The antibody Fv described here covered a surface of helices, strand edges and loops on a RelE/ParE family toxin of a type II toxin-antitoxin system from the Bacteroidota/Chlorobiota group. Much of that surface was hydrophobic, with polar and charged side chains scattered among the nonpolar ones. All structures and binding effects below were predicted by computation, and none was measured in a laboratory.

Target: MRILEPFEDHFWEFYNSLPDQAKKKVDYVLQMVITLDRIPKQFFKHLVDGIYEIRIKSGSDIYRIFCFFDEGKPVILLNAIQKKTQKTPRKELERAKSLRSKYYESKDD

Starting design: VH: QVQLVQSGAEVKKPGASVKVSCKAFGYDFDEGLIHWVRQAPGQGLEWVGWIFPGLDETKYAQKFQGRVTMTRDTSISTAYMELSRLRSDDTAVYYCARLDTSFSFIWLGVWGQGTMVTVSS VL: DIQMTQSPSSVSASVGDRVTIACRASQDISNGLNWYQQRPGKAPQLLIYAASNLQSGVPSRFSGSGSGTDFTLTINSLQPEDFATYYCQQLYSSPWTFGGGTKLEIK

Structure prediction before any mutation:
Amino acid sequence: MRILEPFEDHFWEFYNSLPDQAKKKVDYVLQMVITLDRIPKQFFKHLVDGIYEIRIKSGSDIYRIFCFFDEGKPVILLNAIQKKTQKTPRKELERAKSLRSKYYESKDD
Amino acid sequence: QVQLVQSGAEVKKPGASVKVSCKAFGYDFDEGLIHWVRQAPGQGLEWVGWIFPGLDETKYAQKFQGRVTMTRDTSISTAYMELSRLRSDDTAVYYCARLDTSFSFIWLGVWGQGTMVTVSS
Amino acid sequence: DIQMTQSPSSVSASVGDRVTIACRASQDISNGLNWYQQRPGKAPQLLIYAASNLQSGVPSRFSGSGSGTDFTLTINSLQPEDFATYYCQQLYSSPWTFGGGTKLEIK
């Protein structure tokens, strides 16, 4: 079973901005990330270089939470967005990579 | 009002099978794992396994692997647990419970009333 | 599998007493432990999640503490409705095992 660990405040700022219906859907998808041995690709997809996205749909609204696995450890939650298209914006993927680097620099102390 | 309602008590002979139902009310049945937990008379709680209704994904405790099958019918918001090759030590109350969550915290927050399964010759 | 050891298996106490119940995990489970109350003939009900967080509607006389391997449930000033069986459950790693239970009886 996996542990979720938000890095800094990025996930919380996203989560706290959501309508109640969307929060329930996020909680539901996070429950699957925590508990399932294999997470179906409709909810969890590898993007590039070990960056994954957690995929949430609430009515017509689409949300993505970027994350990675820290060496057999918790799922580290990075930035999160609401999408207007099916494609992940390149700048948000680059932000996720930058946040992962920052995470590892803070961990090396 | 969120609730889980289970099928009635069953009396079975050793070697038979039992199928217990758990009908969900007041929430989207796809929105959480359904756990099955049993309690033998005068004994503690024992986890049997879970099913994720939206995906037909299951996980069973090793003790029950090969004897238990968990299924669901999403059209009627109902989960099922079938236990085969029954033994007298399978006599227990069988509960279904929904996994509730708030962010990363999880717990069994909604429980069915329980189904007594008695295995006797 | 993570083994959960509860102690004592039973305790006899009077209304107004303070009772503590212990739960020990066979390995570090961080704060991944919940406490349930089960009254006779009823399904269990959540009291405390993540070691120390009181569920909404649970009286403040209940409290939980601990992390890692050693956890306690404390009930201050017992009431008649508190005479029940208490279970811990770890949710750190599947299978999500329960402790053996502690039966709290009227003295």
């Amino acid at each position: 079973m996996r542990i979720l660990e938000p890095f800094e405040d990025h996930f919380w700022e996203f989560y706290n901005s959501l309508p109640d219906q969307a929060k329930k859907k996020v909680d539901y998808v996070l429950q699957m990330v925590i508990t399932l041995d294999r997470i179906p690709k409709q909810f969890f997809k590898h993007l590039v270089d070990g960056i994954y996205e957690i995929r949430i749909k609430s009515g017509s609204d689409i949300y993505r939470i970027f994350c990675f696995f820290d060496e057999g450890k918790p799922v580290i939650l990075l930035n999160a967005i609401q999408k207007k298209t099916q494609k992940t914006p390149r700048k948000e993927l680059e932000r996720a990579k930058s946040l992962r680097s920052k995470y590892y620099e803070s961990k090396d102390d | 009002q969120v609730q889980l309602v289970q099928s009635g008590a069953e009396v079975k002979k050793p070697g038979a099978s039992v199928k217990v139902s758990c009908k969900a009310f007041g929430y989207d049945f796809d929105e959480g794992l359904i756990h099955w937990v049993r309690q033998a008379p005068g004994q503690g709680l024992e986890w049997v396994g879970w099913i994720f209704p939206g995906l037909d994904e299951t996980k069973y405790a090793q003790k029950f692997q090969g004897r238990v099958t968990m299924t669901r019918d999403t059209s009627i918001s109902t989960a099922y647990m079938e236990l085969s090759r029954l033994r007298s030590d399978d006599t227990a109350v069988y509960y279904c419970a929904r996994l509730d969550t708030s962010f990363s915290f999880i717990w069994l927050g909604v429980w069915g009333q329980g189904t007594m399964v008695t295995v006797s010759s | 599998d993570i083994q959960m050891t509860q102690s004592p298996s039973s305790v006899s106490a009077s209304v107004g007493d303070r009772v503590t119940i212990a739960c020990r995990a066979s390995q570090d489970i961080s704060n991944g432990l919940n406490w349930y109350q089960q009254r006779p003939g009823k399904a269990p009900q959540l009291l405390i999640y993540a070691a120390s967080n009181l569920q909404s509607g649970v009286p403040s006389r209940f409290s939980g503490s601990g992390s890692g391997t050693d956890f306690t449930l404390t009930i201050n000033s017992l009431q008649p409705e508190d005479f029940a069986t208490y279970y811990c459950q770890q949710l750190y790693s599947s299978p999500w095992t329960f402790g053996g239970g502690t039966k709290l009886e009227i003295k």

Numbering runs sequentially along each chain. The prefixes H: and L: mark the binder's heavy and light chains, and unprefixed residues belong to the target. CDR-H1 and CDR-H2 lay along the helical stretch from Lys25 to Thr35 and the loop after it, CDR-H3 reached toward Phe11 and Trp12, and CDR-L3 met the N-terminus. Each mutant was made from and compared with the current lead, initially the starting design.

H:Glu31Trp/H:Gly32Thr, in CDR-H1, was disfavored by the calculation. The glutamate had formed a salt bridge with Lys25 and rested against Tyr28, while the glycine had only grazed Tyr28 and Gln31. The mutant could not be placed reliably, so lost charge and added bulk both remained possible causes.

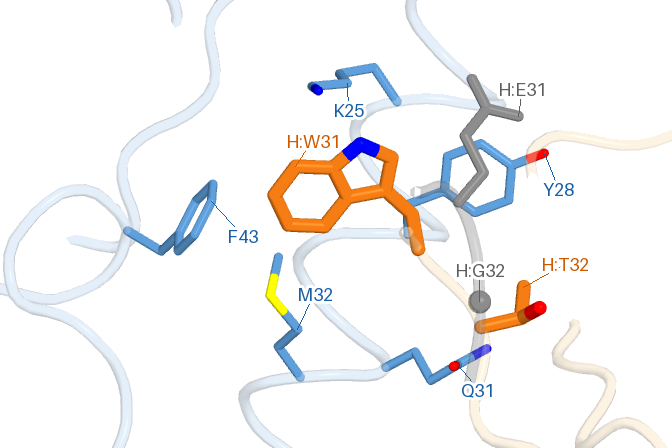
H:Glu31Trp/H:Gly32Thr, with old side chains in gray, new ones in orange, and target residues including Lys25, Tyr28 and Gln31 in blue. Throughout, dashed lines are the polar contacts of just the one model drawn; the description keeps to bonds found in a majority of the models.

The calculation disfavored H:Phe103Thr in CDR-H3. The phenylalanine had sat in a hydrophobic pocket formed by Leu4, Pro6, Phe11, Trp12, Leu30 and Leu77. No dependable pose emerged for the mutant, but a small, polar threonine presumably could not fill that space.

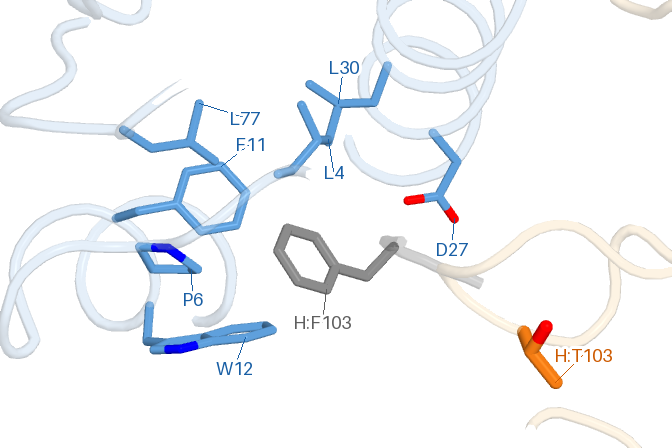
H:Phe103Thr, laid onto the earlier design's pose, with Leu4, Pro6, Phe11, Trp12, Leu30 and Leu77.

H:Glu31Ile/H:Thr101Ser was disfavored too. It removed the charge facing Lys25 and trimmed a methyl group from the CDR-H3 residue that had leaned on Gln31. The modelled complex was too uncertain to show new contacts.

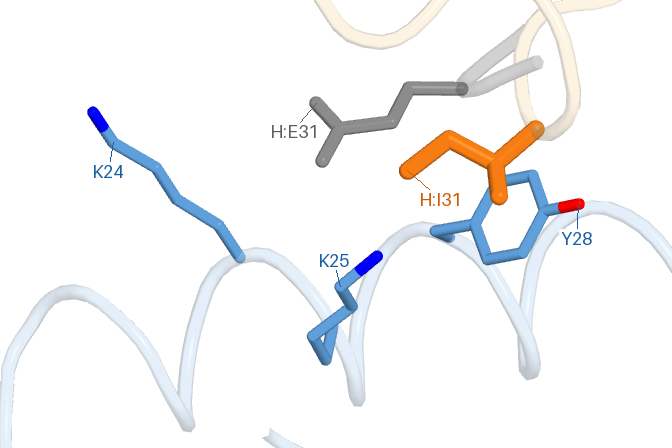
H:Glu31Ile, superimposed on the earlier design's pose, near Lys24, Lys25 and Tyr28.

In CDR-H3, H:Ser102Thr/H:Ser104Glu was disfavored. H:Ser102 had made no lasting contact, whereas H:Ser104 had lain against Leu4. A carboxylate beside that hydrophobic strand residue might have been costly, though no trustworthy pose was available to check this.

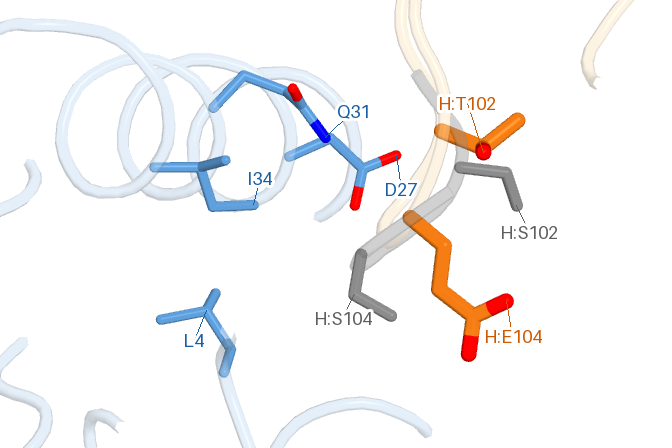
H:Ser102Thr/H:Ser104Glu with Leu4, Asp27, Gln31 and Ile34.

H:Glu31Ile alone was disfavored by the calculation, again without a reliable pose. Isoleucine could in principle lie against Tyr28 but could not pair with Lys25, which suggested that the salt bridge mattered.

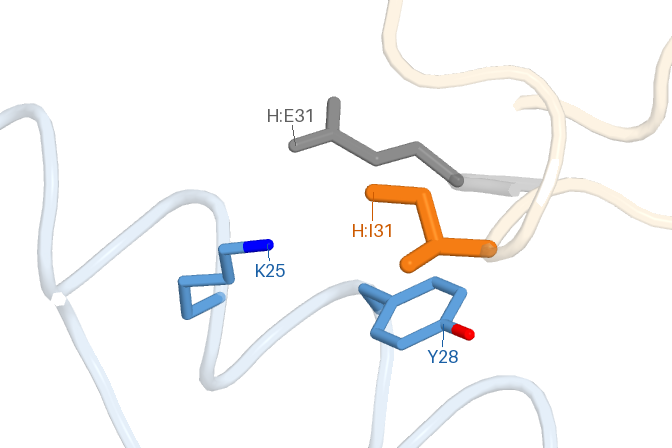
H:Glu31Ile, overlaid on the earlier design's pose, beside Lys25 and Tyr28.

H:Leu33Phe, in CDR-H1, was favored by the calculation and became the current lead. Leucine had touched Gln31 and Thr35, and the ring extended that coverage to Met32 and Leu36. A backbone hydrogen bond to Gln31 disappeared, as did the contacts of H:Phe52 with Leu36 and H:Ile106 with Met1. Broader nonpolar contact along the helix apparently outweighed those losses.

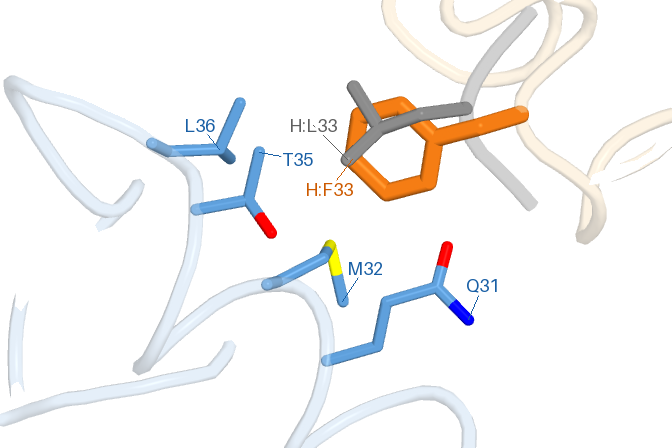
H:Leu33Phe with Gln31, Met32, Thr35 and Leu36.

The calculation favored L:Gly32Tyr/L:Leu91Gly, and both mutations were carried forward. In CDR-L1, tyrosine reached the strand residue Ile3, where glycine had offered no stable contact. Position L:91 in CDR-L3 only brushed Met1 before and after. H:Ile106 regained Met1, while L:Trp96 left Thr35 and H:Phe103 lost a backbone hydrogen bond to Asp27. The ring plausibly added useful surface and the new glycine may have made room, but their effects were not separated.

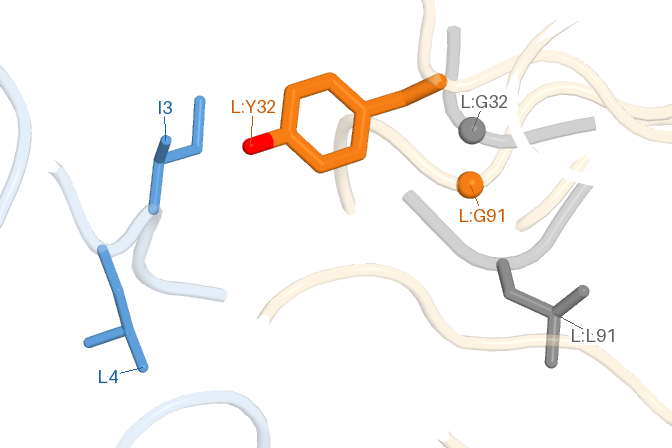
L:Gly32Tyr/L:Leu91Gly near Ile3 and Leu4.

L:Ser94Phe, in CDR-L3, was favored and joined the current lead. Serine had scarcely reached Met1, whereas phenylalanine lay against both Met1 and Thr35. The ring probably helped by burying nonpolar surface between the N-terminus and the end of the helix.

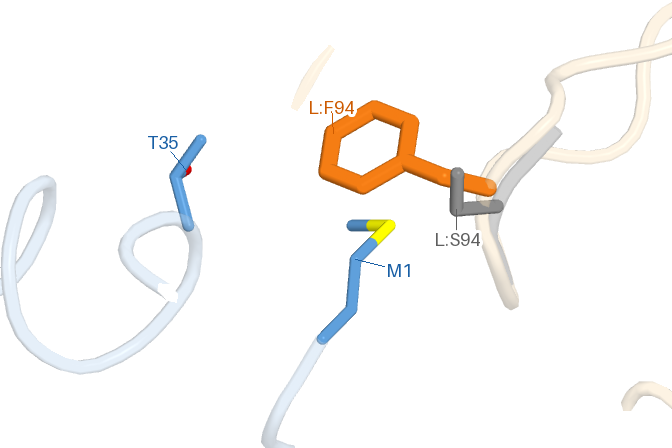
L:Ser94Phe with Met1 and Thr35.

At the same position, L:Phe94Tyr was strongly disfavored by the calculation. Tyrosine kept Met1 but lost Thr35, and the disturbance spread to CDR-H3: H:Phe103 lost Leu4, H:Ser104 lost its hydrogen bond to the Leu4 backbone, and H:Ile106 lost Ile34. The site seemed unable to accommodate the extra hydroxyl without shifting its neighbors.

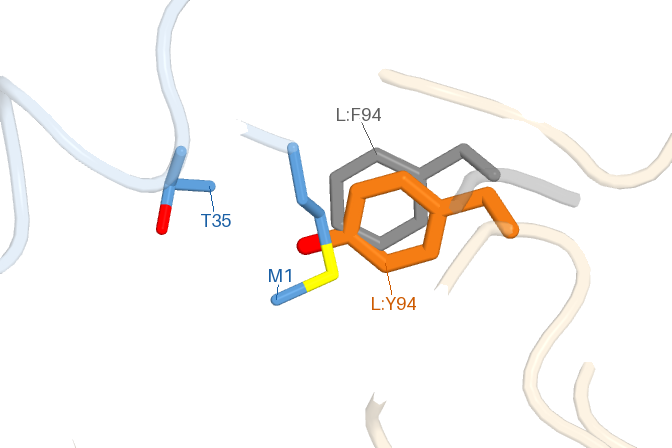
L:Phe94Tyr beside Met1 and Thr35.

H:Phe33Leu/H:Ile106Gly was disfavored by a wide margin. Leucine retained only Thr35 from the ring's patch, and glycine gave up the CDR-H3 contacts with Met1 and Ile34. H:Phe103 also slipped from Pro6 and Leu77, and H:Thr101 from Gln31. New contacts elsewhere with Lys25, Gln31 and Leu36 evidently did not make up for shrinking both hydrophobic side chains.

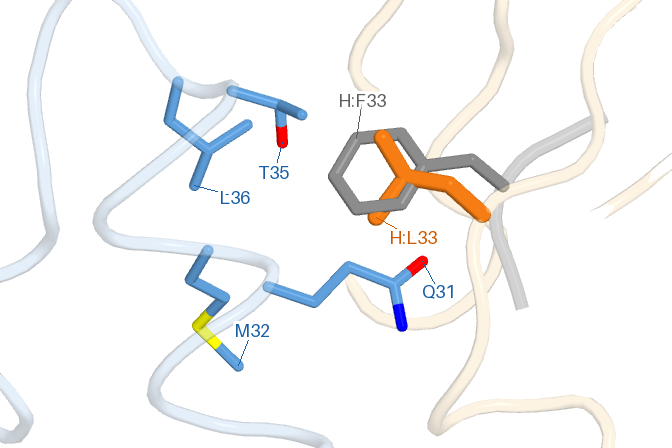
H:Phe33Leu with Gln31, Met32, Thr35 and Leu36.

H:Glu31Asp/L:Phe94Ser was also strongly disfavored. Aspartate, one methylene shorter than glutamate, stayed against Tyr28 but made no salt bridge with Lys25. Serine lost Thr35 and merely skimmed Met1. Serine had already fared worse than phenylalanine there, so the aspartate's share of the penalty was unclear.

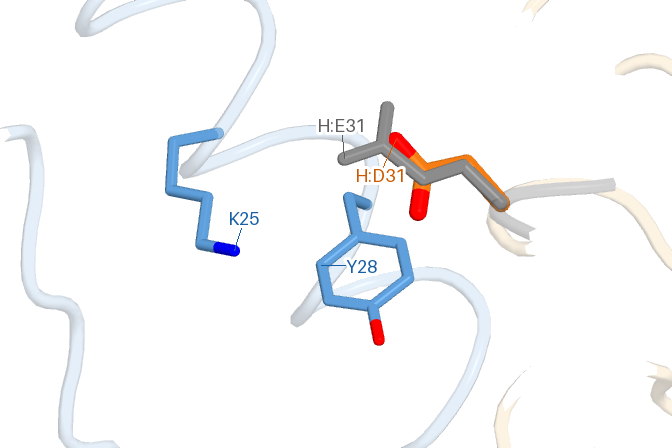
H:Glu31Asp near Lys25 and Tyr28.

H:Phe52Leu/L:Ser93Asn was favored by the calculation, and both mutations entered the current lead. In CDR-H2, leucine met Tyr28 and Met32 just as phenylalanine had, while in CDR-L3 asparagine, like serine, hardly touched Met1 and Lys73. These local contacts did not explain the gain. The interface may have settled differently, since H:Glu31 added packing against Lys25, H:Leu55 picked up Phe43, and H:Thr101 formed a hydrogen bond to Gln31.

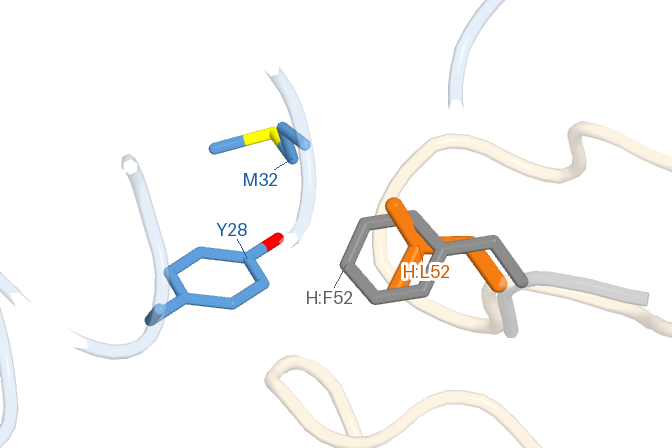
H:Phe52Leu with Tyr28 and Met32.

H:Glu57Ser/L:Phe94Pro was disfavored. Position H:57 in CDR-H2 stayed at the fringe of Leu36, but proline lost Thr35 and kept only a glancing contact with Met1. H:Ile106 and L:Trp96 also lost Met1, although L:Trp96 gained Thr35 and H:Phe103 gained Glu5. Uncovering the methionine was a likely cost.

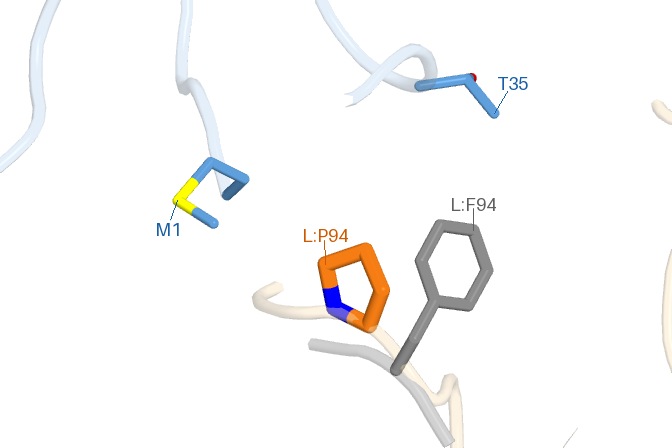
L:Phe94Pro near Met1 and Thr35.

H:Leu55Ile, in CDR-H2, was neither favored nor disfavored, and the current lead kept leucine. Leucine had nestled against the loop residues Pro40 and Phe43, whereas its isomer only grazed Met32, Leu36 and Pro40. That loop contact therefore seemed to contribute little to predicted binding.

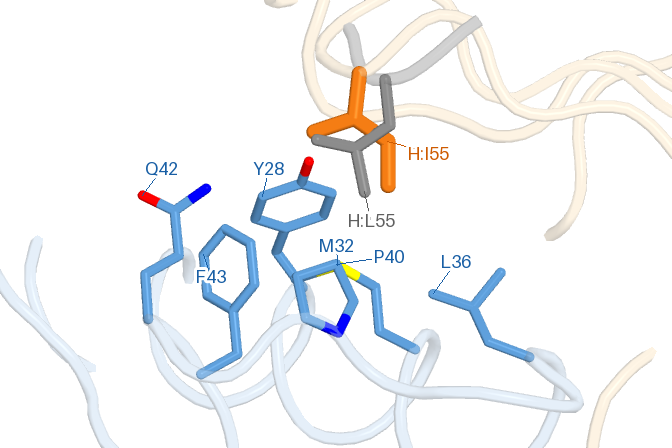
H:Leu55Ile with Met32, Leu36, Pro40 and Phe43.

H:Phe33Tyr/H:Phe103Thr was disfavored by the calculation. Tyrosine added a hydrogen bond to Thr35 but lost Met32 and Leu36, and threonine reached only Pro6 and Trp12 in the pocket. H:Thr101 traded its hydrogen bond to Gln31 for contact with Asp27. The underfilled pocket fitted the earlier result for H:Phe103Thr alone, leaving the tyrosine's own effect unresolved.

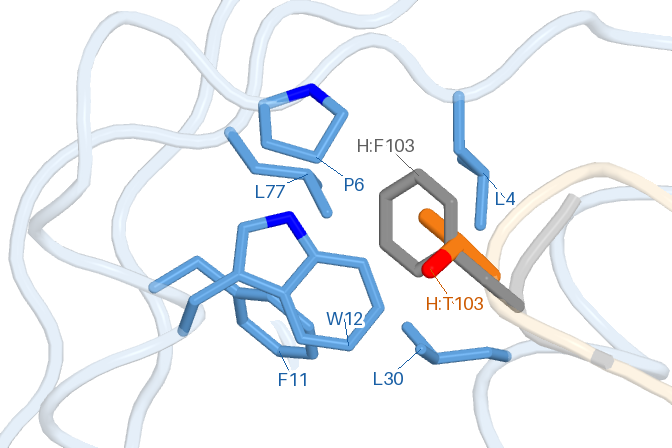
H:Phe103Thr among Leu4, Pro6, Phe11, Trp12, Leu30 and Leu77.

H:Ile106Tyr/L:Asn93Ser came out disfavored. Tyrosine kept Met1 and Ile34 and added Gln31, but H:Ser104 came away from Leu4, and position L:93 lost its faint touch on Lys73. The larger ring may have displaced part of CDR-H3, though the return to serine could also have contributed.

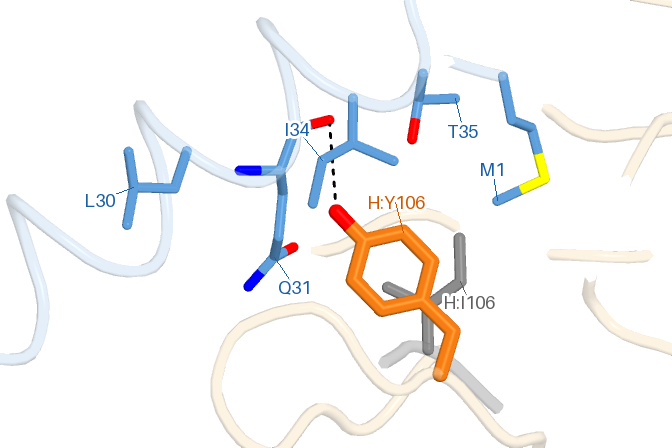
H:Ile106Tyr with Met1, Gln31 and Ile34.

H:Trp50Gln/H:Phe103Tyr was disfavored by the calculation. The CDR-H2 tryptophan had covered Thr35 and Leu36, which glutamine scarcely reached. Tyrosine held Pro6, Phe11 and Trp12 but lost Leu4, Leu30 and Leu77, perhaps because its hydroxyl suited the leucine lining poorly. H:Phe33 also lost Thr35, and H:Thr101 again exchanged its Gln31 hydrogen bond for contact with Asp27. Either mutation could have been responsible.

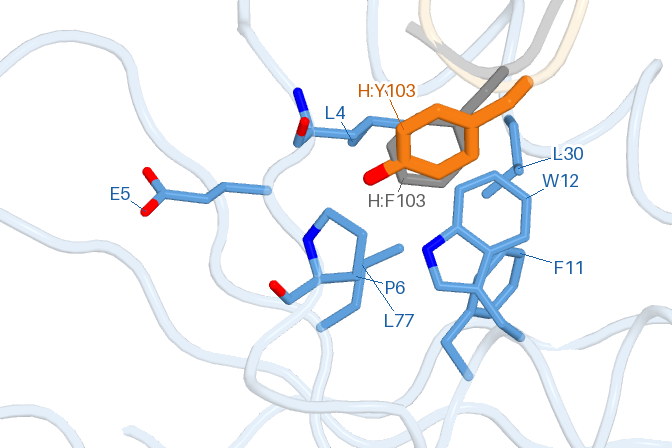
H:Phe103Tyr among Leu4, Pro6, Phe11, Trp12, Leu30 and Leu77.

The best design overall was H:Leu33Phe/H:Phe52Leu/L:Gly32Tyr/L:Leu91Gly/L:Ser93Asn/L:Ser94Phe. The calculation strongly favored it over the start, and its interface was predicted with confidence.

Final design: VH: QVQLVQSGAEVKKPGASVKVSCKAFGYDFDEGFIHWVRQAPGQGLEWVGWILPGLDETKYAQKFQGRVTMTRDTSISTAYMELSRLRSDDTAVYYCARLDTSFSFIWLGVWGQGTMVTVSS VL: DIQMTQSPSSVSASVGDRVTIACRASQDISNYLNWYQQRPGKAPQLLIYAASNLQSGVPSRFSGSGSGTDFTLTINSLQPEDFATYYCQQGYNFPWTFGGGTKLEIK

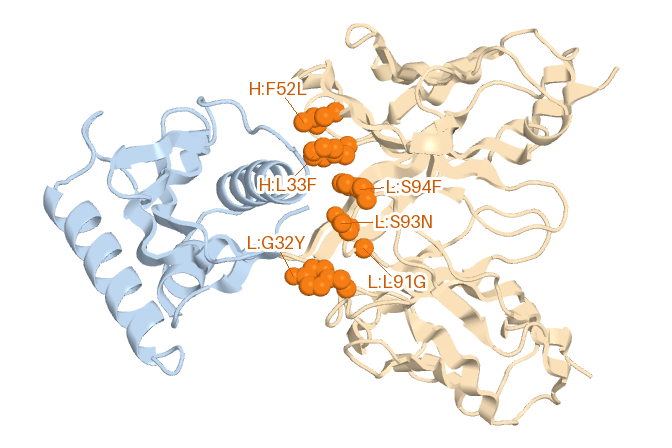
The whole final complex, with the target in pale blue, the binder in pale orange, and side chains that differ from the start as orange spheres.

Against this target, the predictions favored well-fitted nonpolar rings: H:Phe103 in the pocket around Phe11 and Trp12, H:Phe33 along Gln31 to Leu36, and L:Phe94 between Met1 and Thr35. They also favored glutamate at H:31, with both the charge and the reach to pair with Lys25. Support for tyrosine at L:32 against Ile3, tryptophan at H:50 over Thr35 and Leu36, leucine at H:52 against Tyr28 and Met32, and isoleucine at H:106 between Met1 and Ile34 was less direct, since it came only from paired mutations. Position H:55 accepted either leucine or isoleucine. By these predictions, the changes to avoid were shrinking the phenylalanine anchors, removing the charge opposite Lys25, and adding a hydroxyl to the ring at L:94, with tyrosine at H:33 and H:103 suspect but never tested alone.